Client: How can a nanobody grip a largely helical surface, burying its greasy side chains while satisfying the polar groups among them? The target is the Pseudomonas anaerobic nitric oxide reductase transcription regulator, possibly just one domain.

Target: MPSSTSDGVGSPQTNLGLREAVDAYQKQLIQSALERHQYRWADVARALGLDRANLNRLARRLGVK

Starting nanobody: QLQLQESGPGLVKPSETLSLTCTVSGGSVSSVGYAWGWIRQPPGKGLEWIGHILGAKIILYNPSLENRVTISVDTSKNQFSLKLSSVTAADTAVYYCARRRVLLLGELSFDYRGQGTLVTVSS

This is the structural model for those sequences.
């Protein structure tokens, strides 16, 4: 009995939605901090407790910068 | 000052569900920008992350465990929990609850961890 080739979605669609949700949450956190600190990236890094280089890399990957 | 404390049974029978609770004091499980989760260390082995819940809604599980694990949060009690079903002797480990920064998930780090509780899976 060849099993159904159900296109039921599984992990791939769930994984894509989960990655998007995580990215959106991270982007929102950074954007919120930018607004609070007048877009001064040094202040944002300090407020978020991040190394500035790591913040910059993450912000570029998320399309915030 | 933030403290995390694990609680739950130290002995669980094979095929049953391991259930632990982490009680948070000196901070809130609802704090923005933090993930709360579980790590374990089997005897003689390294630490293995189990999963984390972000923003009380987004759950990231270790793929090797995801079909047996559930992590949940109870904000009214300032607690989060782990259930691991269908346990075997391989699940014997010291279990730790931990907090991580959501913006540091790619660095495999945590900033606070509980003291740990040994859970033994045995008949």
């Amino acid at each position: 009995m060849p099993s159904s080739t159900s296109d039921g979605v599984g992990s791939p669609q769930t994984n894509l939605g989960l990655r998007e949700a995580v990215d959106a949450y991270q982007k929102q956190l950074i954007q919120s901090a930018l607004e609070r600190h007048q877009y001064r990236w040094a202040d944002v890094a300090r407020a978020l407790g991040l190394d500035r280089a790591n913040l910059n890399r993450l912000a570029r990957r998320l399309g915030v910068k | 000052q933030l403290q995390l404390q694990e609680s739950g049974p130290g002995l669980v029978k094979p095929s049953e569900t391991l259930s632990l609770t982490c009680t948070v004091s000196g901070g809130s499980v609802s704090s923005v920008g933090y993930a709360w989760g579980w790590i374990r260390q089997p005897p003689g082995k390294g630490l293995e992350w189990i999963g984390h819940i972000l923003g009380a809604k987004i759950i990231l599980y270790n793929p090797s465990l995801e079909n047996r694990v559930t992590i949940s949060v109870d904000t009214s009690k300032n607690q989060f929990s782990l259930k691991l079903s269908s346990v075997t002797a391989a699940d014997t480990a010291v279990y730790y609850c931990a907090r991580r920064r959501v913006l540091l998930l790619g660095e495999l780090s945590f900033d606070y961890r509980g003291q740990g509780t040994l859970v033994t899976v045995s008949s």

Consultant: Every structure and outcome here is computed, and none is measured. Numbering runs sequentially along each chain, without an antibody scheme. Each candidate is built on and compared with the incumbent, the best design so far. Initially that is the starting nanobody, which has no reliable predicted pose.

Client: Is L60M+L103Y harmful or helpful to the complex?

Consultant: Harmful, by prediction. A flexible methionine in CDR2 and an aromatic ring in CDR3 leave the pose unsettled, so no contacts explain the decline.

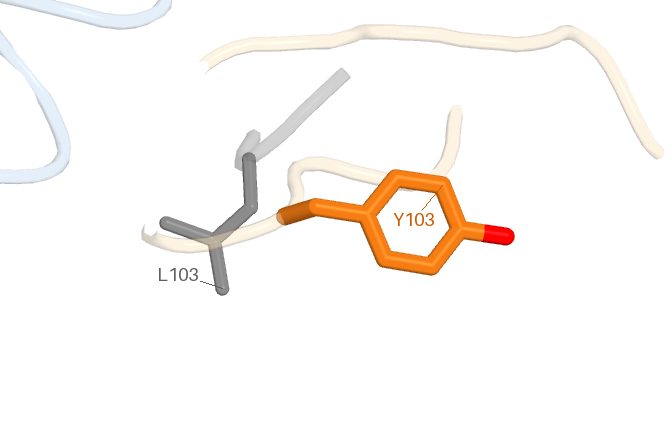
L103Y, with the old binder laid onto the new pose, shows the old side chain gray and the new orange, with no target residue (blue in close-ups) near enough to draw. Only one of the repeated predictions is pictured each time, with dashes for its possible hydrogen bonds; the discussion ignores those that don't recur across predictions.

Client: Does I59R+L103V improve recognition of the target?

Consultant: No, predicted recognition worsens. CDR2 gains a charge and CDR3 gets a shorter side chain, but the placement stays uncertain.

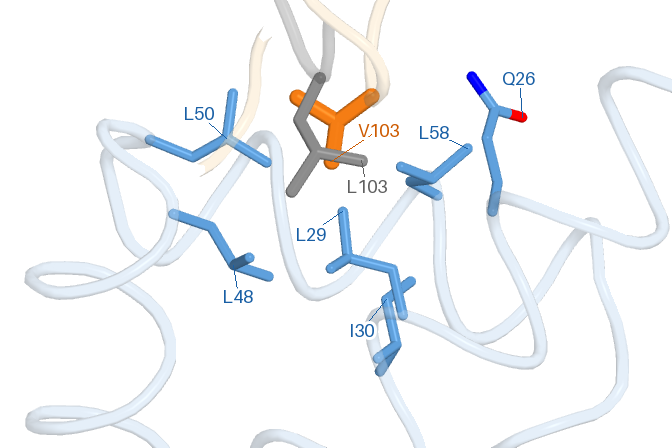
L103V with target Q26, L29, I30, L48, L50 and L58.

Client: Verdict on G55M+L60D?

Consultant: Detrimental, as modelled. Adding bulk and an acid to CDR2 yields no dependable interface to interpret.

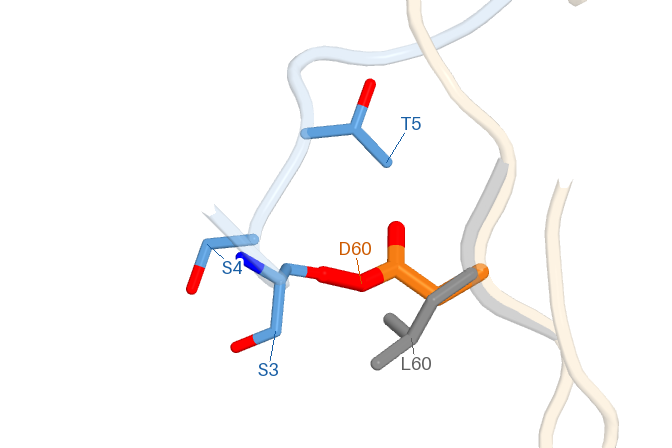
L60D with target S3, S4 and T5, the old binder laid onto the new pose.

Client: Does L54K+L103I harm or help?

Consultant: It is predicted to harm. CDR2 trades a hydrophobe for a charge and CDR3 trades leucine for its isomer, with docking still unresolved.

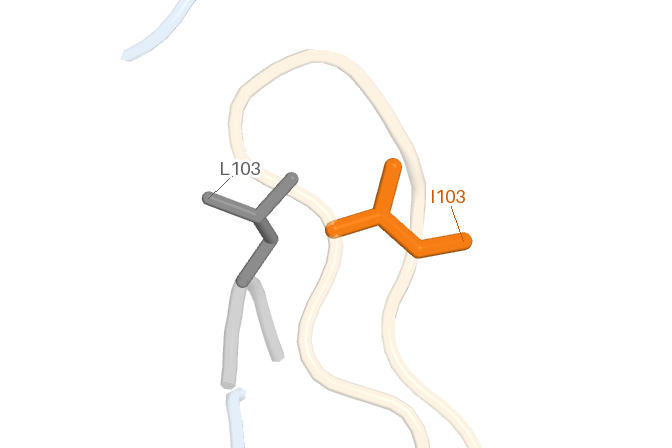
L103I, the old binder laid onto the new pose, with no target residue near enough to draw.

Client: Does I58R+L105G improve recognition?

Consultant: No, computed recognition worsens. CDR2 and CDR3 each give up a hydrophobic side chain, though without a trustworthy pose the cause is unclear.

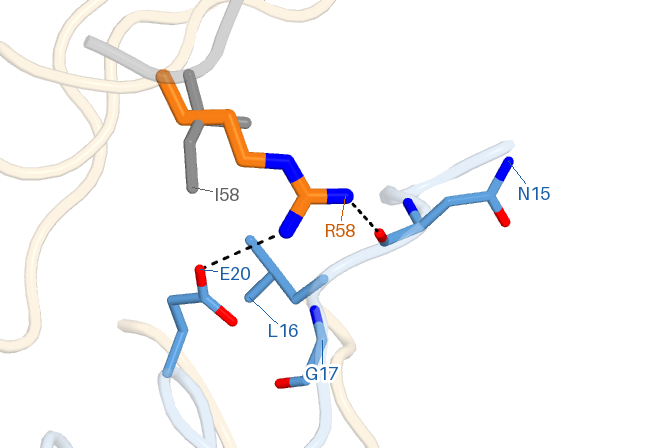
I58R with target N15, L16, G17 and E20, the old binder laid onto the new pose.

Client: Verdict on K57E+R101N?

Consultant: Predicted to be about neutral. Reversing a CDR2 charge and removing one from CDR3 settles no pose. The starting nanobody remains the incumbent.

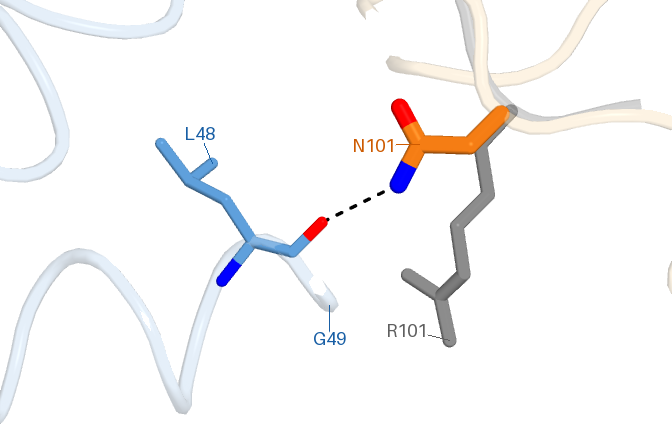
R101N with target L48 and G49.

Client: Is V32E+G33L harmful or helpful?

Consultant: Helpful, by prediction, and it becomes the incumbent. A credible pose now appears. In CDR1, E32 makes a backbone hydrogen bond to target Y25 and rests against target L29, while L33 grazes target L29, A47 and L48. Replacing glycine may steady the loop and add greasy surface, but neither mutation is tested alone.

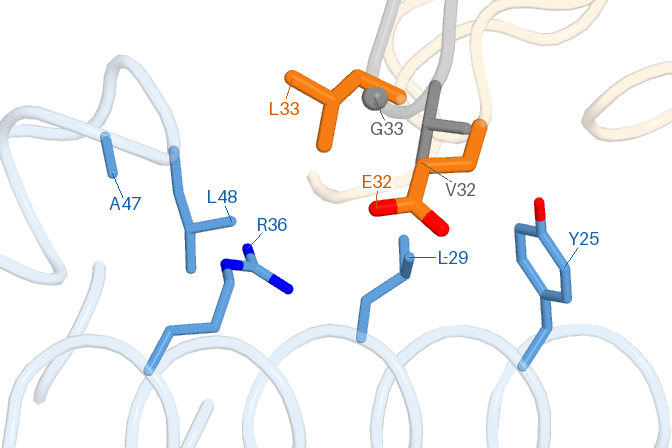
V32E+G33L with target Y25, L29, R36, A47 and L48.

Client: Does E32N+V102I improve recognition?

Consultant: No, modelled recognition worsens. In the incumbent, CDR3's V102 lies against target Y25 and L29 and makes a backbone hydrogen bond to target Q26. Both mutations thus alter residues facing the same helix, and the pose becomes unreliable. Isoleucine might crowd that spot, or asparagine might unsettle CDR1.

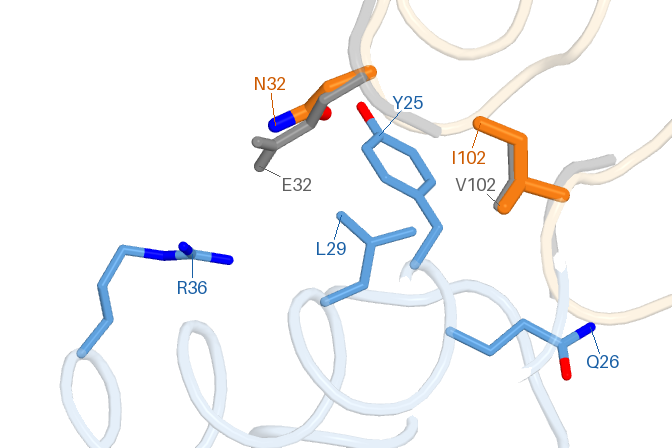
E32N+V102I with target Y25, Q26, L29 and R36.

Client: Verdict on E32V+R100S?

Consultant: Roughly neutral in the prediction, so the incumbent stays. Valine keeps the backbone bond to target Y25 and the contact with target L29, suggesting that neither needs glutamate's charge. The pose shifts, and CDR3 loses both R100's salt bridge to target D7 and L104's packing against target L50.

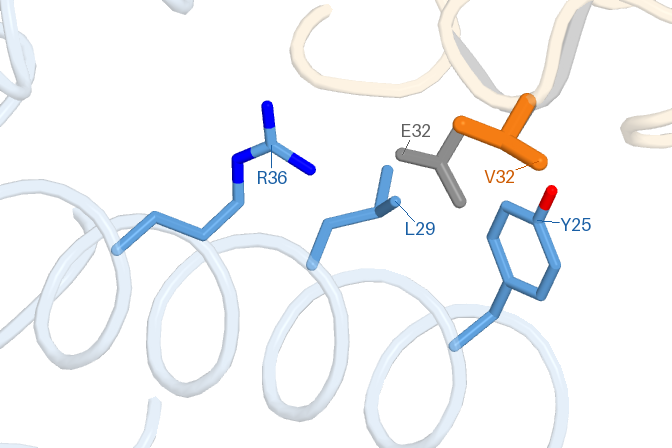
E32V with target Y25, L29 and R36.

Client: Is R100S+R101T harmful or helpful?

Consultant: Neither; the computed effect is roughly neutral, and the incumbent stands. The bridge to target D7 goes, along with R101's hydrogen bonds to the backbone of target L48 and G49. In the shifted pose, binder V102 and L104 part from target L29 and L50, respectively. Binder E32 gains a salt bridge to target R36, which may compensate.

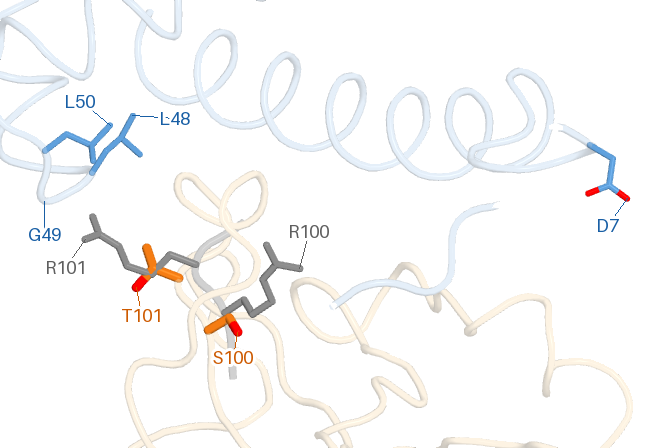
R100S+R101T with target D7, L48, G49 and L50.

Client: Does G55P+R101S improve recognition?

Consultant: Yes, predicted recognition improves, making this the incumbent. Where CDR2's G55 only brushes target Y25, proline packs against it. S101 gives up arginine's contacts with target L48 and G49. As the pose moves, binder L33 settles against target L29, binder V102 leaves it, and binder L54 leaves target Y25. Proline's rigid ring suits an aromatic face and could explain the gain, although the mutations are not separated.

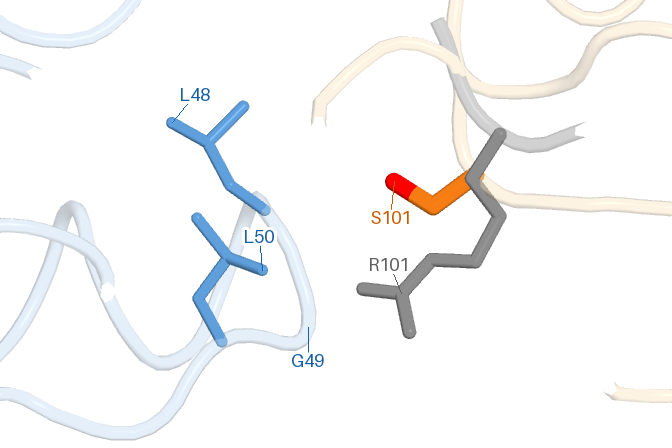
R101S with target L48, G49 and L50.

Client: Verdict on L33F+L103M?

Consultant: Strongly detrimental, as modelled. The incumbent's L103 sits in a largely hydrophobic pocket formed by target Q26, L29, I30, L48, L50 and L58, with binder L33 against its edge. The candidate has no convincing pose. Phenylalanine may crowd that edge, or flexible methionine may fill the pocket less well.

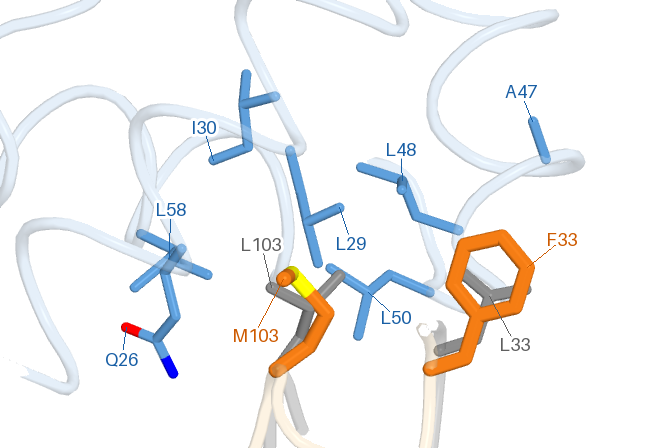
L33F+L103M with target Q26, L29, I30, A47, L48, L50 and L58.

Client: Is L103G+L105I harmful or helpful?

Consultant: Very harmful, by prediction, and confidence in the pose is lost. Glycine leaves no side chain for the pocket. That seems the likelier cause, since binder L105 only skims target V22 and Q26, but its mutation may contribute.

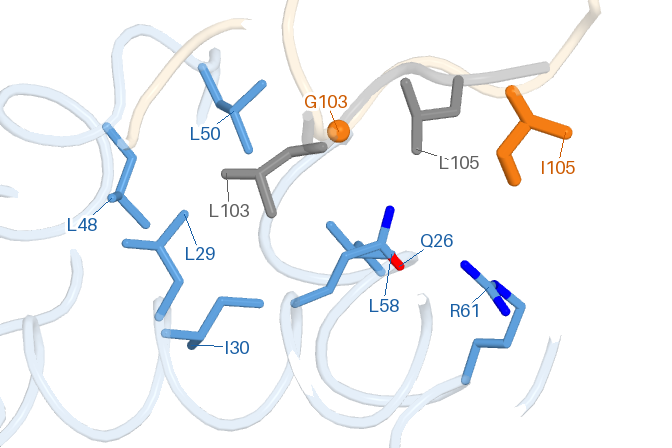
L103G+L105I laid onto the earlier design's pose, with target Q26, L29, I30, L48, L50, L58 and R61.

Client: Does A56K+L103V improve recognition?

Consultant: No, expected recognition worsens sharply, and no clear pose survives. CDR2's A56, which sits against target Y25, becomes long and charged, while the pocket residue shrinks. Valine may reach too little of the pocket, or lysine may fit poorly beside the tyrosine.

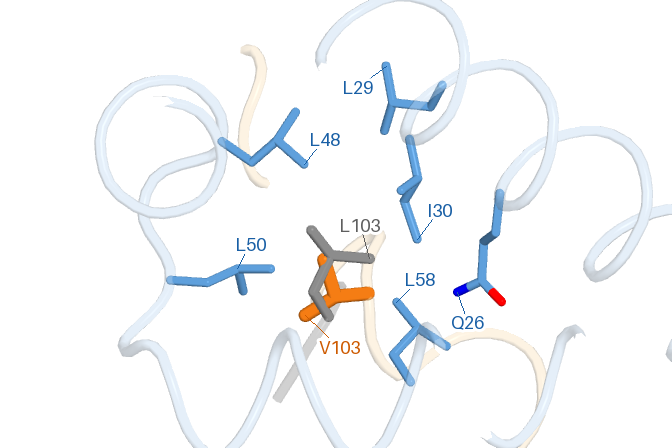
L103V with target Q26, L29, I30, L48, L50 and L58.

Client: Verdict on A56I+L103F?

Consultant: Strongly beneficial in the prediction, and it becomes the incumbent. Binder I56 keeps the contact with target Y25, and F103 meets the same pocket residues as leucine. Larger hydrophobes plausibly fill these spaces more completely, though their separate shares are unknown. The gain comes despite binder L33, I58 and L104 losing their packing against target L29, Y25 and L50, respectively.

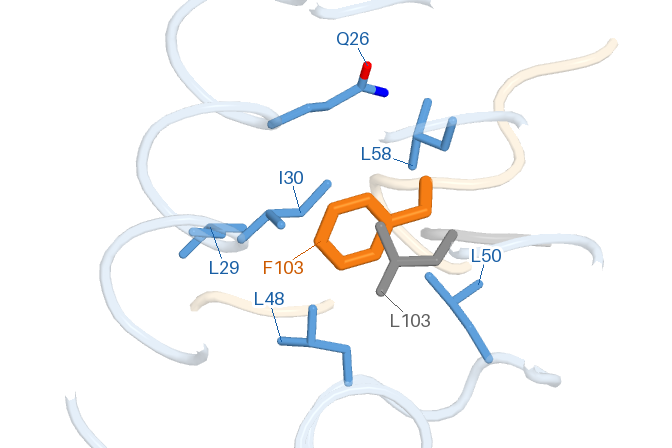
L103F with target Q26, L29, I30, L48, L50 and L58.

Client: Is I56V+E107Y harmful or helpful?

Consultant: Harmful, as computed. The pose shifts, and valine still meets target Y25, perhaps covering less of it. In CDR3, E107's faint contact with target Q13 gives way to a tyrosine with no lasting partner.

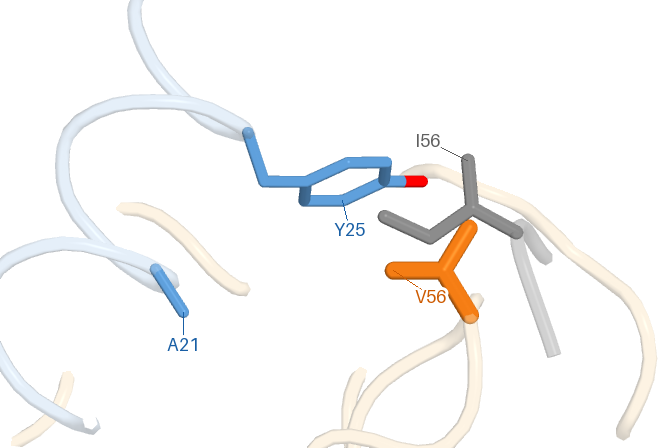
I56V with target A21 and Y25.

Client: Does L60S+E107F improve recognition?

Consultant: No, predicted recognition worsens. Binder L60 and E107 lightly touch target V22 and Q13, respectively; neither replacement holds a contact, and the pose moves. Such marginal losses do not clearly explain the result.

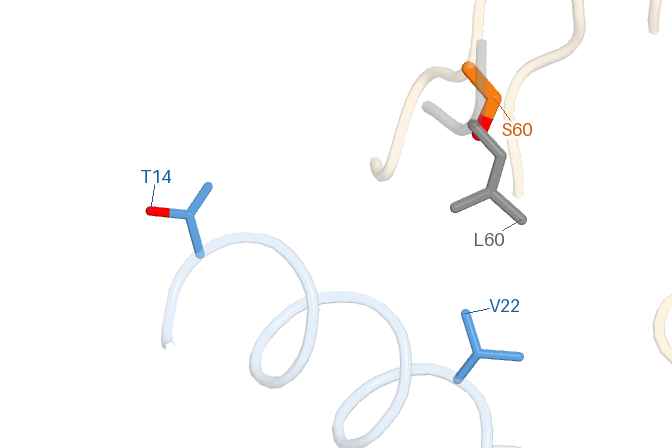
L60S with target T14 and V22.

Client: Which design is best overall?

Consultant: The incumbent carrying V32E+G33L+G55P+A56I+R101S+L103F. It is predicted to be far better than the start, with moderate confidence in its interface.

Its sequence: QLQLQESGPGLVKPSETLSLTCTVSGGSVSSELYAWGWIRQPPGKGLEWIGHILPIKIILYNPSLENRVTISVDTSKNQFSLKLSSVTAADTAVYYCARRSVFLLGELSFDYRGQGTLVTVSS

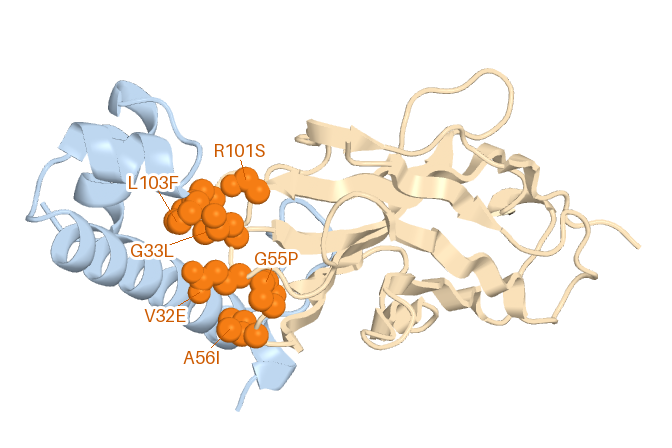
The whole final complex, target pale blue and binder pale orange, with side chains that differ from the start as orange spheres.

Client: What does this target want from a binder?

Consultant: The predictions favor a large hydrophobe at binder position 103, with phenylalanine in the best design, filling the pocket of target Q26, L29, I30, L48, L50 and L58. They also favor nonpolar cover for target Y25, supplied by binder P55, I56 and V102. Backbone hydrogen bonds from binder positions 32 and 102 reach target Y25 and Q26, and either glutamate or valine at 32 can rest against target L29. Around this core, binder L33, L54, I58 and framework W49 meet target L48, V22, L18 and Q13, respectively. The CDR3 arginines at 100 and 101 appear dispensable.

Because the mutations come in pairs, what to avoid is less certain. The predictions disfavor candidates with a small or flexible side chain at binder position 103, lysine at 56, extra bulk beyond L33 or V102, or an aromatic at 107. Hydrophobic bulk appears most useful where it fits the pocket or covers the target's tyrosine.